# Editing a nanobody against the PH domain of sterol 3-beta-glucosyltransferase

The target was the PH domain of sterol 3-beta-glucosyltransferase from *Saccharomyces cerevisiae*.

Target sequence: SVKMSGNLNIRTKLIRSTRYWCVLKNHLFSMYTSSTELYFPVLTIDLREVQKIETQKHTLNGSATKTFKLYTDESTFKFNADSEFSAKSWVNALKKEQF

Starting nanobody, numbered sequentially along the chain: QVQLQESGGGLVQPGGSLRLSCAASGSSVSLYTMGWYRQAPGKQREQVATIKRDGITNYADSVKGRFTISRDNAKNTVYLQMNSLKPEDTAVYYCNAELRRSRATITISWGQGTQVTVSS

A model of the two together, with the target as the first chain:
Amino acid sequence: SVKMSGNLNIRTKLIRSTRYWCVLKNHLFSMYTSSTELYFPVLTIDLREVQKIETQKHTLNGSATKTFKLYTDESTFKFNADSEFSAKSWVNALKKEQF
Amino acid sequence: QVQLQESGGGLVQPGGSLRLSCAASGSSVSLYTMGWYRQAPGKQREQVATIKRDGITNYADSVKGRFTISRDNAKNTVYLQMNSLKPEDTAVYYCNAELRRSRATITISWGQGTQVTVSS
């Protein structure tokens, strides 16, 4: 079953900030262009292959406290959540699925 | 980033044939695992056929022997030849391109779909 879902803004070196509907199910973190089109993911990350997941721990800028990163062998994904609470909730859920 | 456009769908009688085309732009089809998927009303998307970079193909049991996927790198196009069509083949058919970027990540590009209707 789905463990968590919601919109996140996602950025990498190669991808300009884009808002996706993100779904965590089992060990897979999948991104969709819309919450109404859940049959066609555009990006899937296997959390068991993610090297590190971390929040940004400092900033006077609120958007930075809403940010978390996933480090993979190819690229780093930056995610902006809609709130600090949401960012922490995502990180906790994602870390649980790394194992 | 590869962009995909399907064509060739339409209305056909049972037993008939159609050839779907998936024209790619922005990147070469030779770099991807290419596939055809279909979705009928009220059903989940199902894989129909795939063709890997090395040419190895895979087919759903329901279409094996009737459908053929092929890739023409010179035209940057992937095809689905559909023979002996049945009403059960009625669906929107989608082309996709999968690129494994790393052990952790797969990116997937989808076309917009083409309707195939098989009815008497």

All structures and outcomes here were predicted by computer, not measured in the laboratory.

## Design 1: Thr105Ile

Thr105, in the binder's CDR3 loop, rested against the target's strand residues Ile45 and Phe77. Replacing it with isoleucine was computed to be favorable, and this design became the parent, the basis for further edits.

Ile105 kept Phe77 and exchanged Ile45 for the target's Leu14 and Thr72, while binder Thr107 gained contact with target Leu43. Isoleucine is branched like threonine but larger and nonpolar, which probably suited this mostly hydrophobic patch.

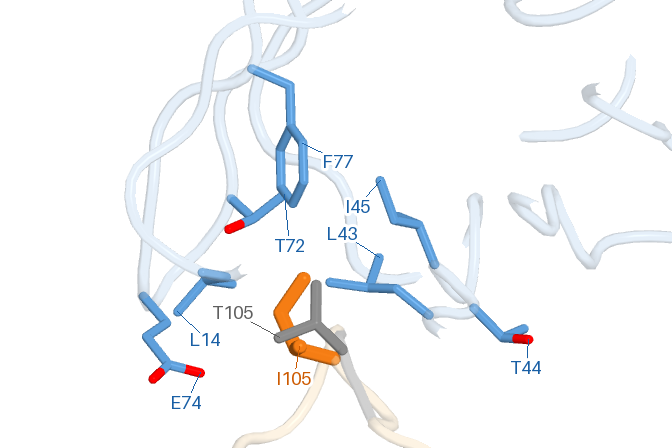
Thr105Ile, with the old side chain gray, the new one orange, and target residues including Leu14, Ile45, Thr72 and Phe77 blue. Each close-up shows one of several predicted models, with close polar atoms joined by dashes; the text counts only contacts that most of the models share.

## Design 2: Ser102Ala

Ser102 in CDR3 formed a hydrogen bond with Asp73, in a target loop. Changing it to alanine brought a large predicted loss, and the parent was kept.

Ala102 lay against target Glu74 without bonding to Asp73. Binder Arg101 also lost its packing against Glu74, and Ile105 its contact with target Thr72. The serine hydroxyl may have helped position this whole stretch of CDR3.

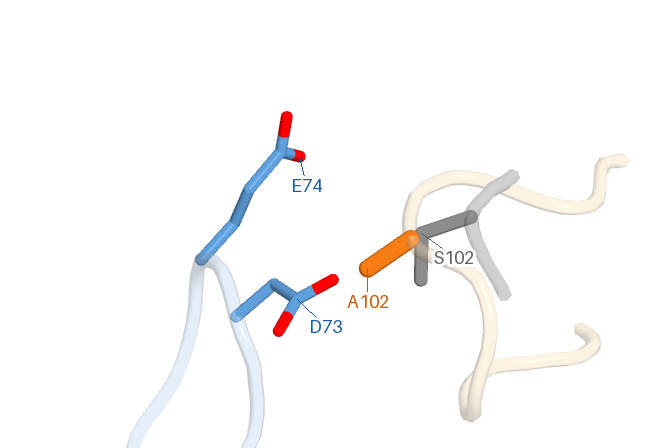
Ser102Ala beside target Asp73 and Glu74.

## Design 3: Ile108Gln

Glutamine replaced CDR3 Ile108, which touched Pro41, Val42 and Leu43 on a target strand and shared a backbone hydrogen bond with Val42. Predicted binding improved, making Thr105Ile/Ile108Gln the parent.

Gln108 retained the backbone bond, but its packing was limited to Pro41. These contacts did not explain the gain.

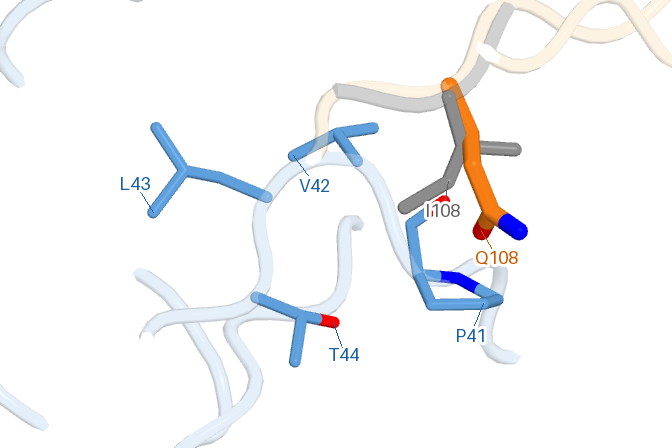
Ile108Gln alongside target Pro41, Val42, Leu43 and Thr44.

## Design 4: Ile105Gly

Binder Ile105, which sat against target Leu14, Thr72 and Phe77, was changed to glycine. The calculation strongly disfavored the edit, so isoleucine stayed.

Gly105 made no stable contact, and the binder shifted, losing the salt bridge from Arg101 to target Glu74 and the hydrogen bond from Ser102 to target Asp73. The isoleucine side chain had probably anchored its neighbors as well as itself.

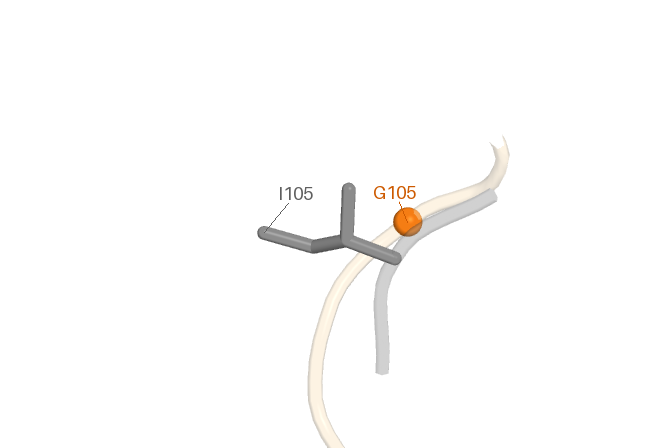
Ile105Gly, with the old binder superimposed on the new pose and no target residue near enough to draw.

## Design 5: Ala104Pro

Ala104 in CDR3 touched target Glu49 and Thr72, and its backbone was hydrogen-bonded to that of target Asp46. With proline here, predicted binding fell far below the parent's.

The binder could no longer be placed reliably. Proline lacks an amide hydrogen and restricts the backbone, so it may have disrupted the pairing with Asp46; its added bulk could also have mattered.

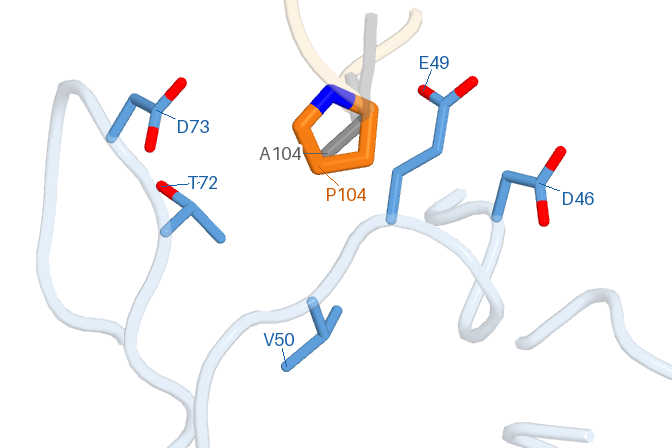
Ala104Pro among target residues including Asp46, Glu49 and Thr72.

## Design 6: Ile106Tyr

Tyrosine was substituted for CDR3 Ile106, whose backbone paired with that of target Thr44. The edit was computed to be unfavorable and was dropped.

Tyr106 made the same hydrogen bond, leaving no explanation in the contacts. Possibly the beta-branched isoleucine better supported an extended backbone.

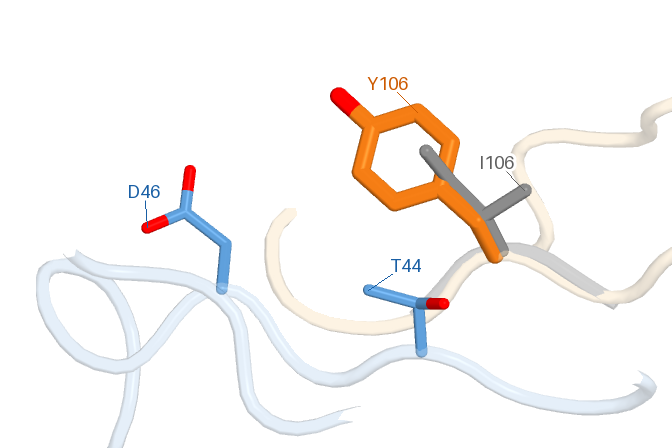
Ile106Tyr near target Thr44 and Asp46.

## Design 7: Ala104Thr

Binder Ala104, paired with target Asp46 and lying against Glu49 and Thr72, became threonine. A large predicted loss followed, and the parent stood.

No dependable arrangement of the complex emerged. Because threonine retains the amide hydrogen that proline lacks, this result pointed toward limited room for the side chain.

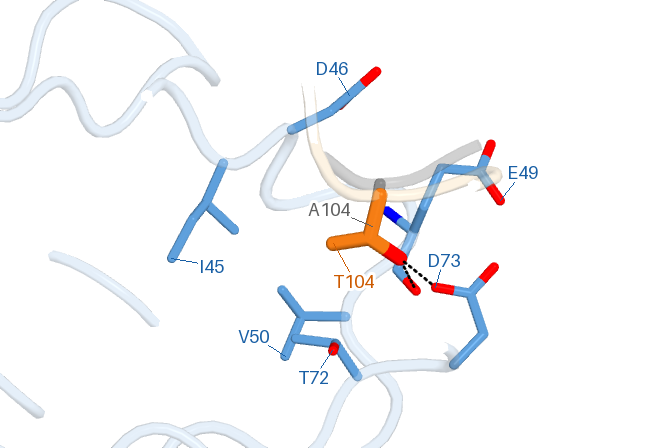
Ala104Thr with nearby target residues including Ile45, Asp46, Glu49 and Thr72.

## Design 8: Ala104Leu

Leucine took the place of the same alanine, next to target Asp46, Glu49 and Thr72. Predicted binding was sharply reduced, so Ala104 was retained.

The binder's position was again uncertain. Cyclic, polar and hydrophobic replacements had now fared alike, and all were larger than alanine, making crowding the simplest inference.

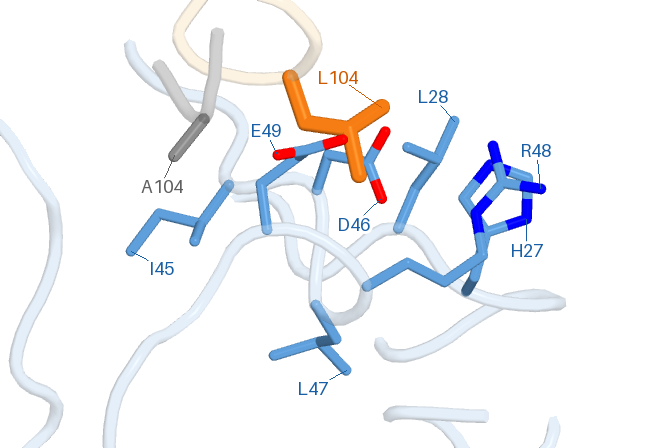
Ala104Leu superimposed on the parent's pose, near target residues including His27, Leu28, Asp46 and Glu49.

## Design 9: Ser102Lys

Binder Ser102, the hydrogen-bond partner of target Asp73, was changed to lysine. This was computed to be highly unfavorable relative to the parent.

The prediction gave no trustworthy complex. A positive charge might seem suited to the target's Asp73 and Glu74, but the long, flexible lysine probably could not reproduce serine's close-range bond.

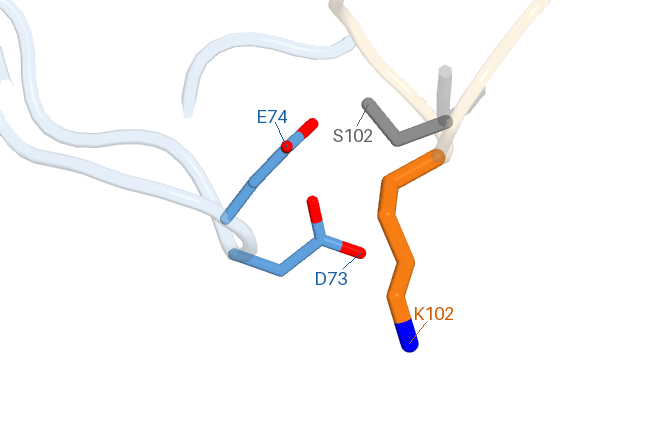
Ser102Lys next to target Asp73 and Glu74.

## Design 10: Ser102Gly

Glycine replaced binder Ser102, removing the side chain at the position bonded to target Asp73. The result was a predicted loss against the parent, though milder than with alanine or lysine.

Gly102 only grazed Asp73 and Glu74. Binder Ile105 traded target Leu14 for Glu74, while Arg101 and Gln108 lost their packing against target Glu74 and Pro41, respectively. Glycine's flexibility may have partly offset the missing hydroxyl.

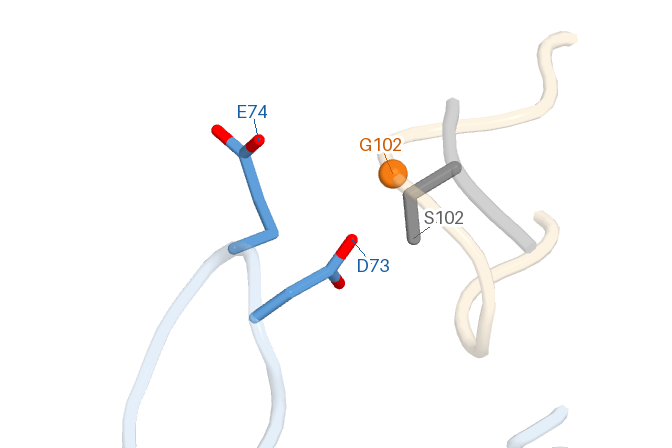
Ser102Gly with target Asp73 and Glu74.

## Design 11: Arg101Lys

Arg101 in CDR3 touched the target loop residues Leu14 and Glu74, forming a salt bridge with the latter. Lysine in its place was disfavored by the calculation, and arginine stayed.

Lys101 preserved the salt bridge but not the Leu14 contact, and binder Ile105 switched from Leu14 to target Ile45. Charge alone seemed insufficient; arginine's longer reach and flat guanidinium group likely added useful packing.

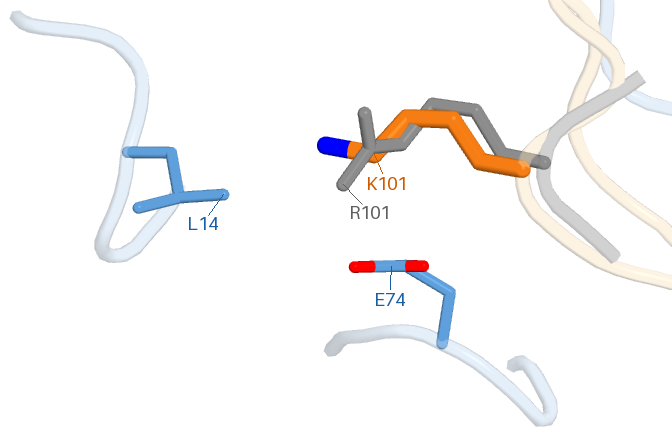
Arg101Lys near target Leu14 and Glu74.

## Design 12: Thr107Gly

CDR3 Thr107, which leaned on Leu43 in the target strand, became glycine. Predicted binding dropped steeply, and the edit was discarded.

The binder had no reliable placement. Glycine removes the side chain and loosens the backbone, which could have destabilized the strand pairing made by binder residues 106 and 108 on either side.

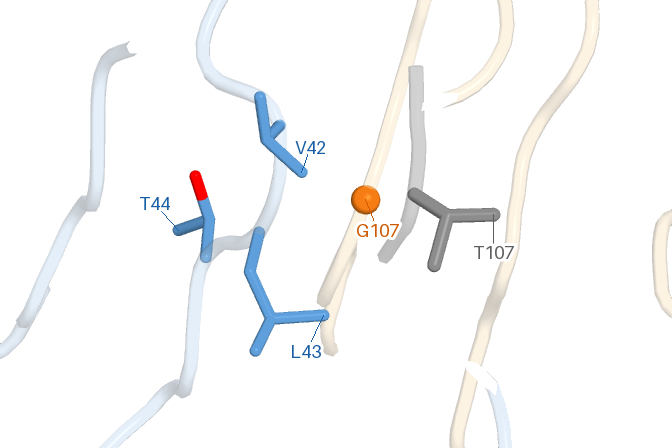
Thr107Gly opposite target Val42, Leu43 and Thr44.

## Design 13: Arg103Tyr

Arg103 in CDR3 lay against Glu49, in a target helix, and formed a salt bridge with it. Exchanging it for tyrosine reduced predicted binding, leaving the parent in place.

Tyr103 still touched Glu49, and its backbone gained a hydrogen bond to target Asp73. That apparently did not compensate for the lost charge pair.

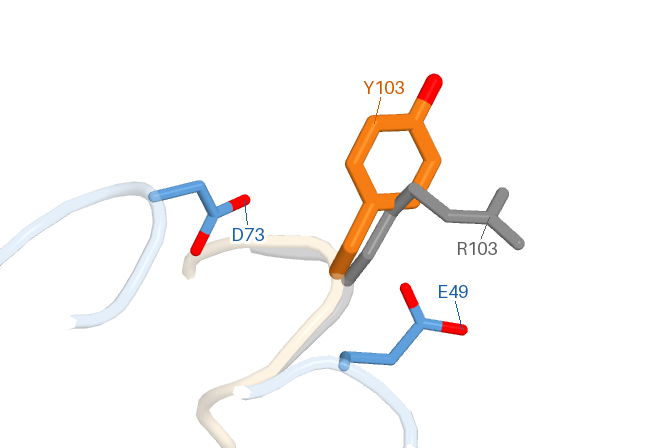
Arg103Tyr with target Glu49 and Asp73.

## Design 14: Ile105Lys

Lysine was introduced at binder Ile105, which contacted target Leu14, Thr72 and Phe77. The predicted loss relative to the parent was large.

The binder adopted a different pose, in which Lys105 had no consistent partner. Burying a charge in a mostly nonpolar patch is costly, which probably worked against the original arrangement.

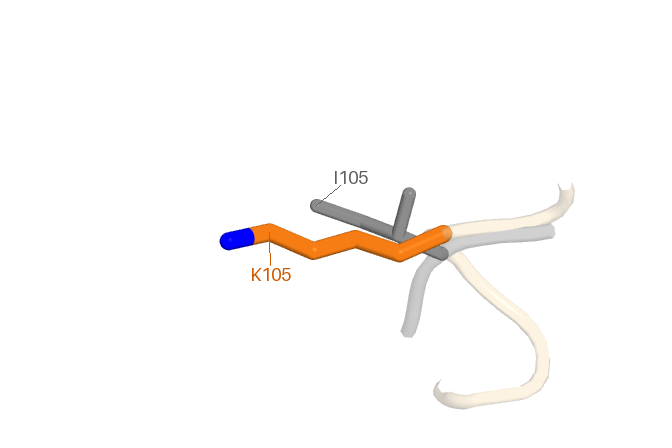
Ile105Lys, with the old binder overlaid on the new pose and no target residue close enough to show.

## Design 15: Ile105Met

The same isoleucine, seated on target Leu14, Thr72 and Phe77, became methionine. The calculation disfavored this against the parent, though less than glycine or lysine.

Met105 touched target Leu43 and Phe77. Binder Ser102 and Arg103 gained contacts with target Glu74, but Arg101 lost its salt bridge to that residue and Ser102 its bond to Asp73. An unbranched hydrophobic chain seemed to fit the patch while holding the loop differently.

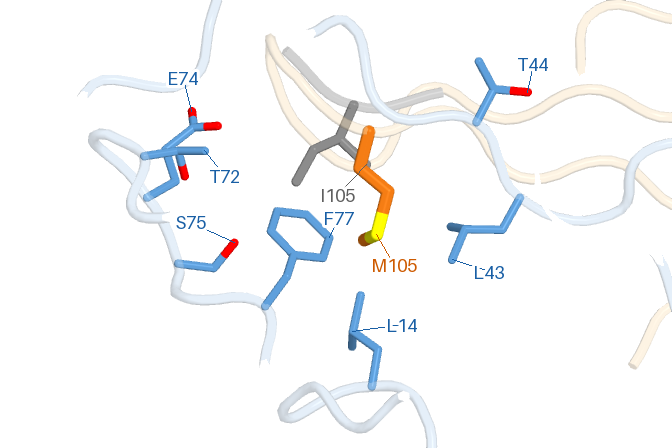
Ile105Met among target residues including Leu14, Leu43, Thr72 and Phe77.

## Design 16: Ser102His

Histidine replaced binder Ser102, which was hydrogen-bonded to target Asp73. Predicted binding was greatly reduced, and serine was kept.

The calculation did not settle on a credible complex. Histidine can form hydrogen bonds, but its ring was probably too bulky to stand in for a small hydroxyl.

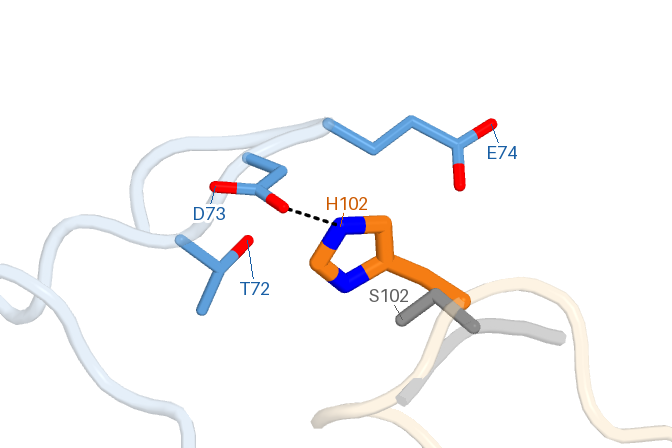
Ser102His beside target Thr72, Asp73 and Glu74.

## Design 17: Arg103Lys

Binder Arg103, salt-bridged to target Glu49, was changed to lysine. Predicted binding was essentially unchanged, and the parent was retained.

Lys103 touched Glu49 without a salt bridge and made a backbone hydrogen bond to target Asp73. Tyrosine had made the same contacts and fared worse, suggesting that positive charge helped near these acidic residues even without a direct bridge.

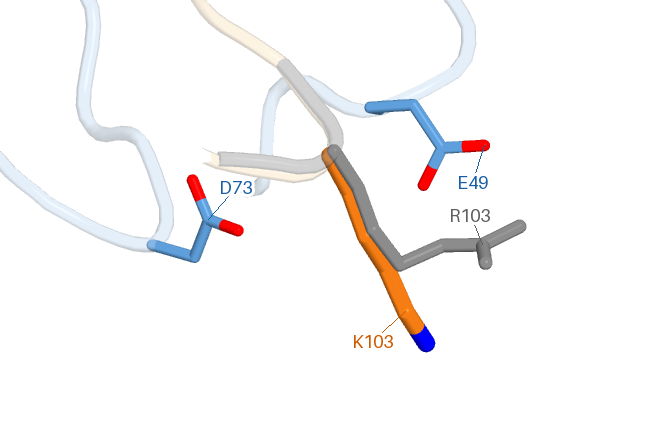
Arg103Lys near target Glu49 and Asp73.

## The final design: Thr105Ile/Ile108Gln

Design 3 was the best overall, with a large predicted gain over the starting nanobody and a confidently modelled interface.

Final sequence: QVQLQESGGGLVQPGGSLRLSCAASGSSVSLYTMGWYRQAPGKQREQVATIKRDGITNYADSVKGRFTISRDNAKNTVYLQMNSLKPEDTAVYYCNAELRRSRAIITQSWGQGTQVTVSS

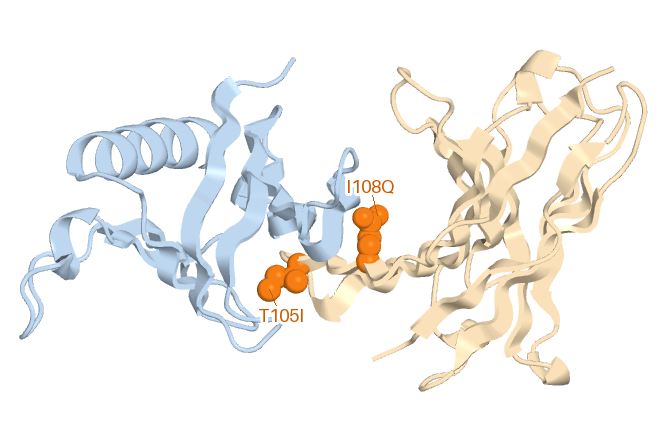
The final complex, with the target pale blue, the binder pale orange, and the Thr105Ile/Ile108Gln side chains as orange spheres.

## What this target wants from a binder

The predictions favored a CDR3 running along a target strand, with the backbones of binder residues 104, 106 and 108 bonded to target Asp46, Thr44 and Val42. The binder's framework residues Arg45, Tyr94 and Trp110 gathered around target Phe40, though no edit tested them.

Along the paired stretch, the calculation preferred a small alanine at 104, a branched hydrophobic isoleucine at 105 against target Leu14, Thr72 and Phe77, and threonine over glycine at 107. It also preferred isoleucine to tyrosine at 106 and glutamine to isoleucine at 108, for reasons the contacts left unclear. Facing the target's acidic Glu74, Asp73 and Glu49, it favored arginine at 101, serine's small hydroxyl at 102, and either arginine or lysine at 103.

The edits most worth avoiding, according to the predictions, were larger residues at 104, glycine at 105 or 107, lysine at 105, and alanine or bulky side chains at 102.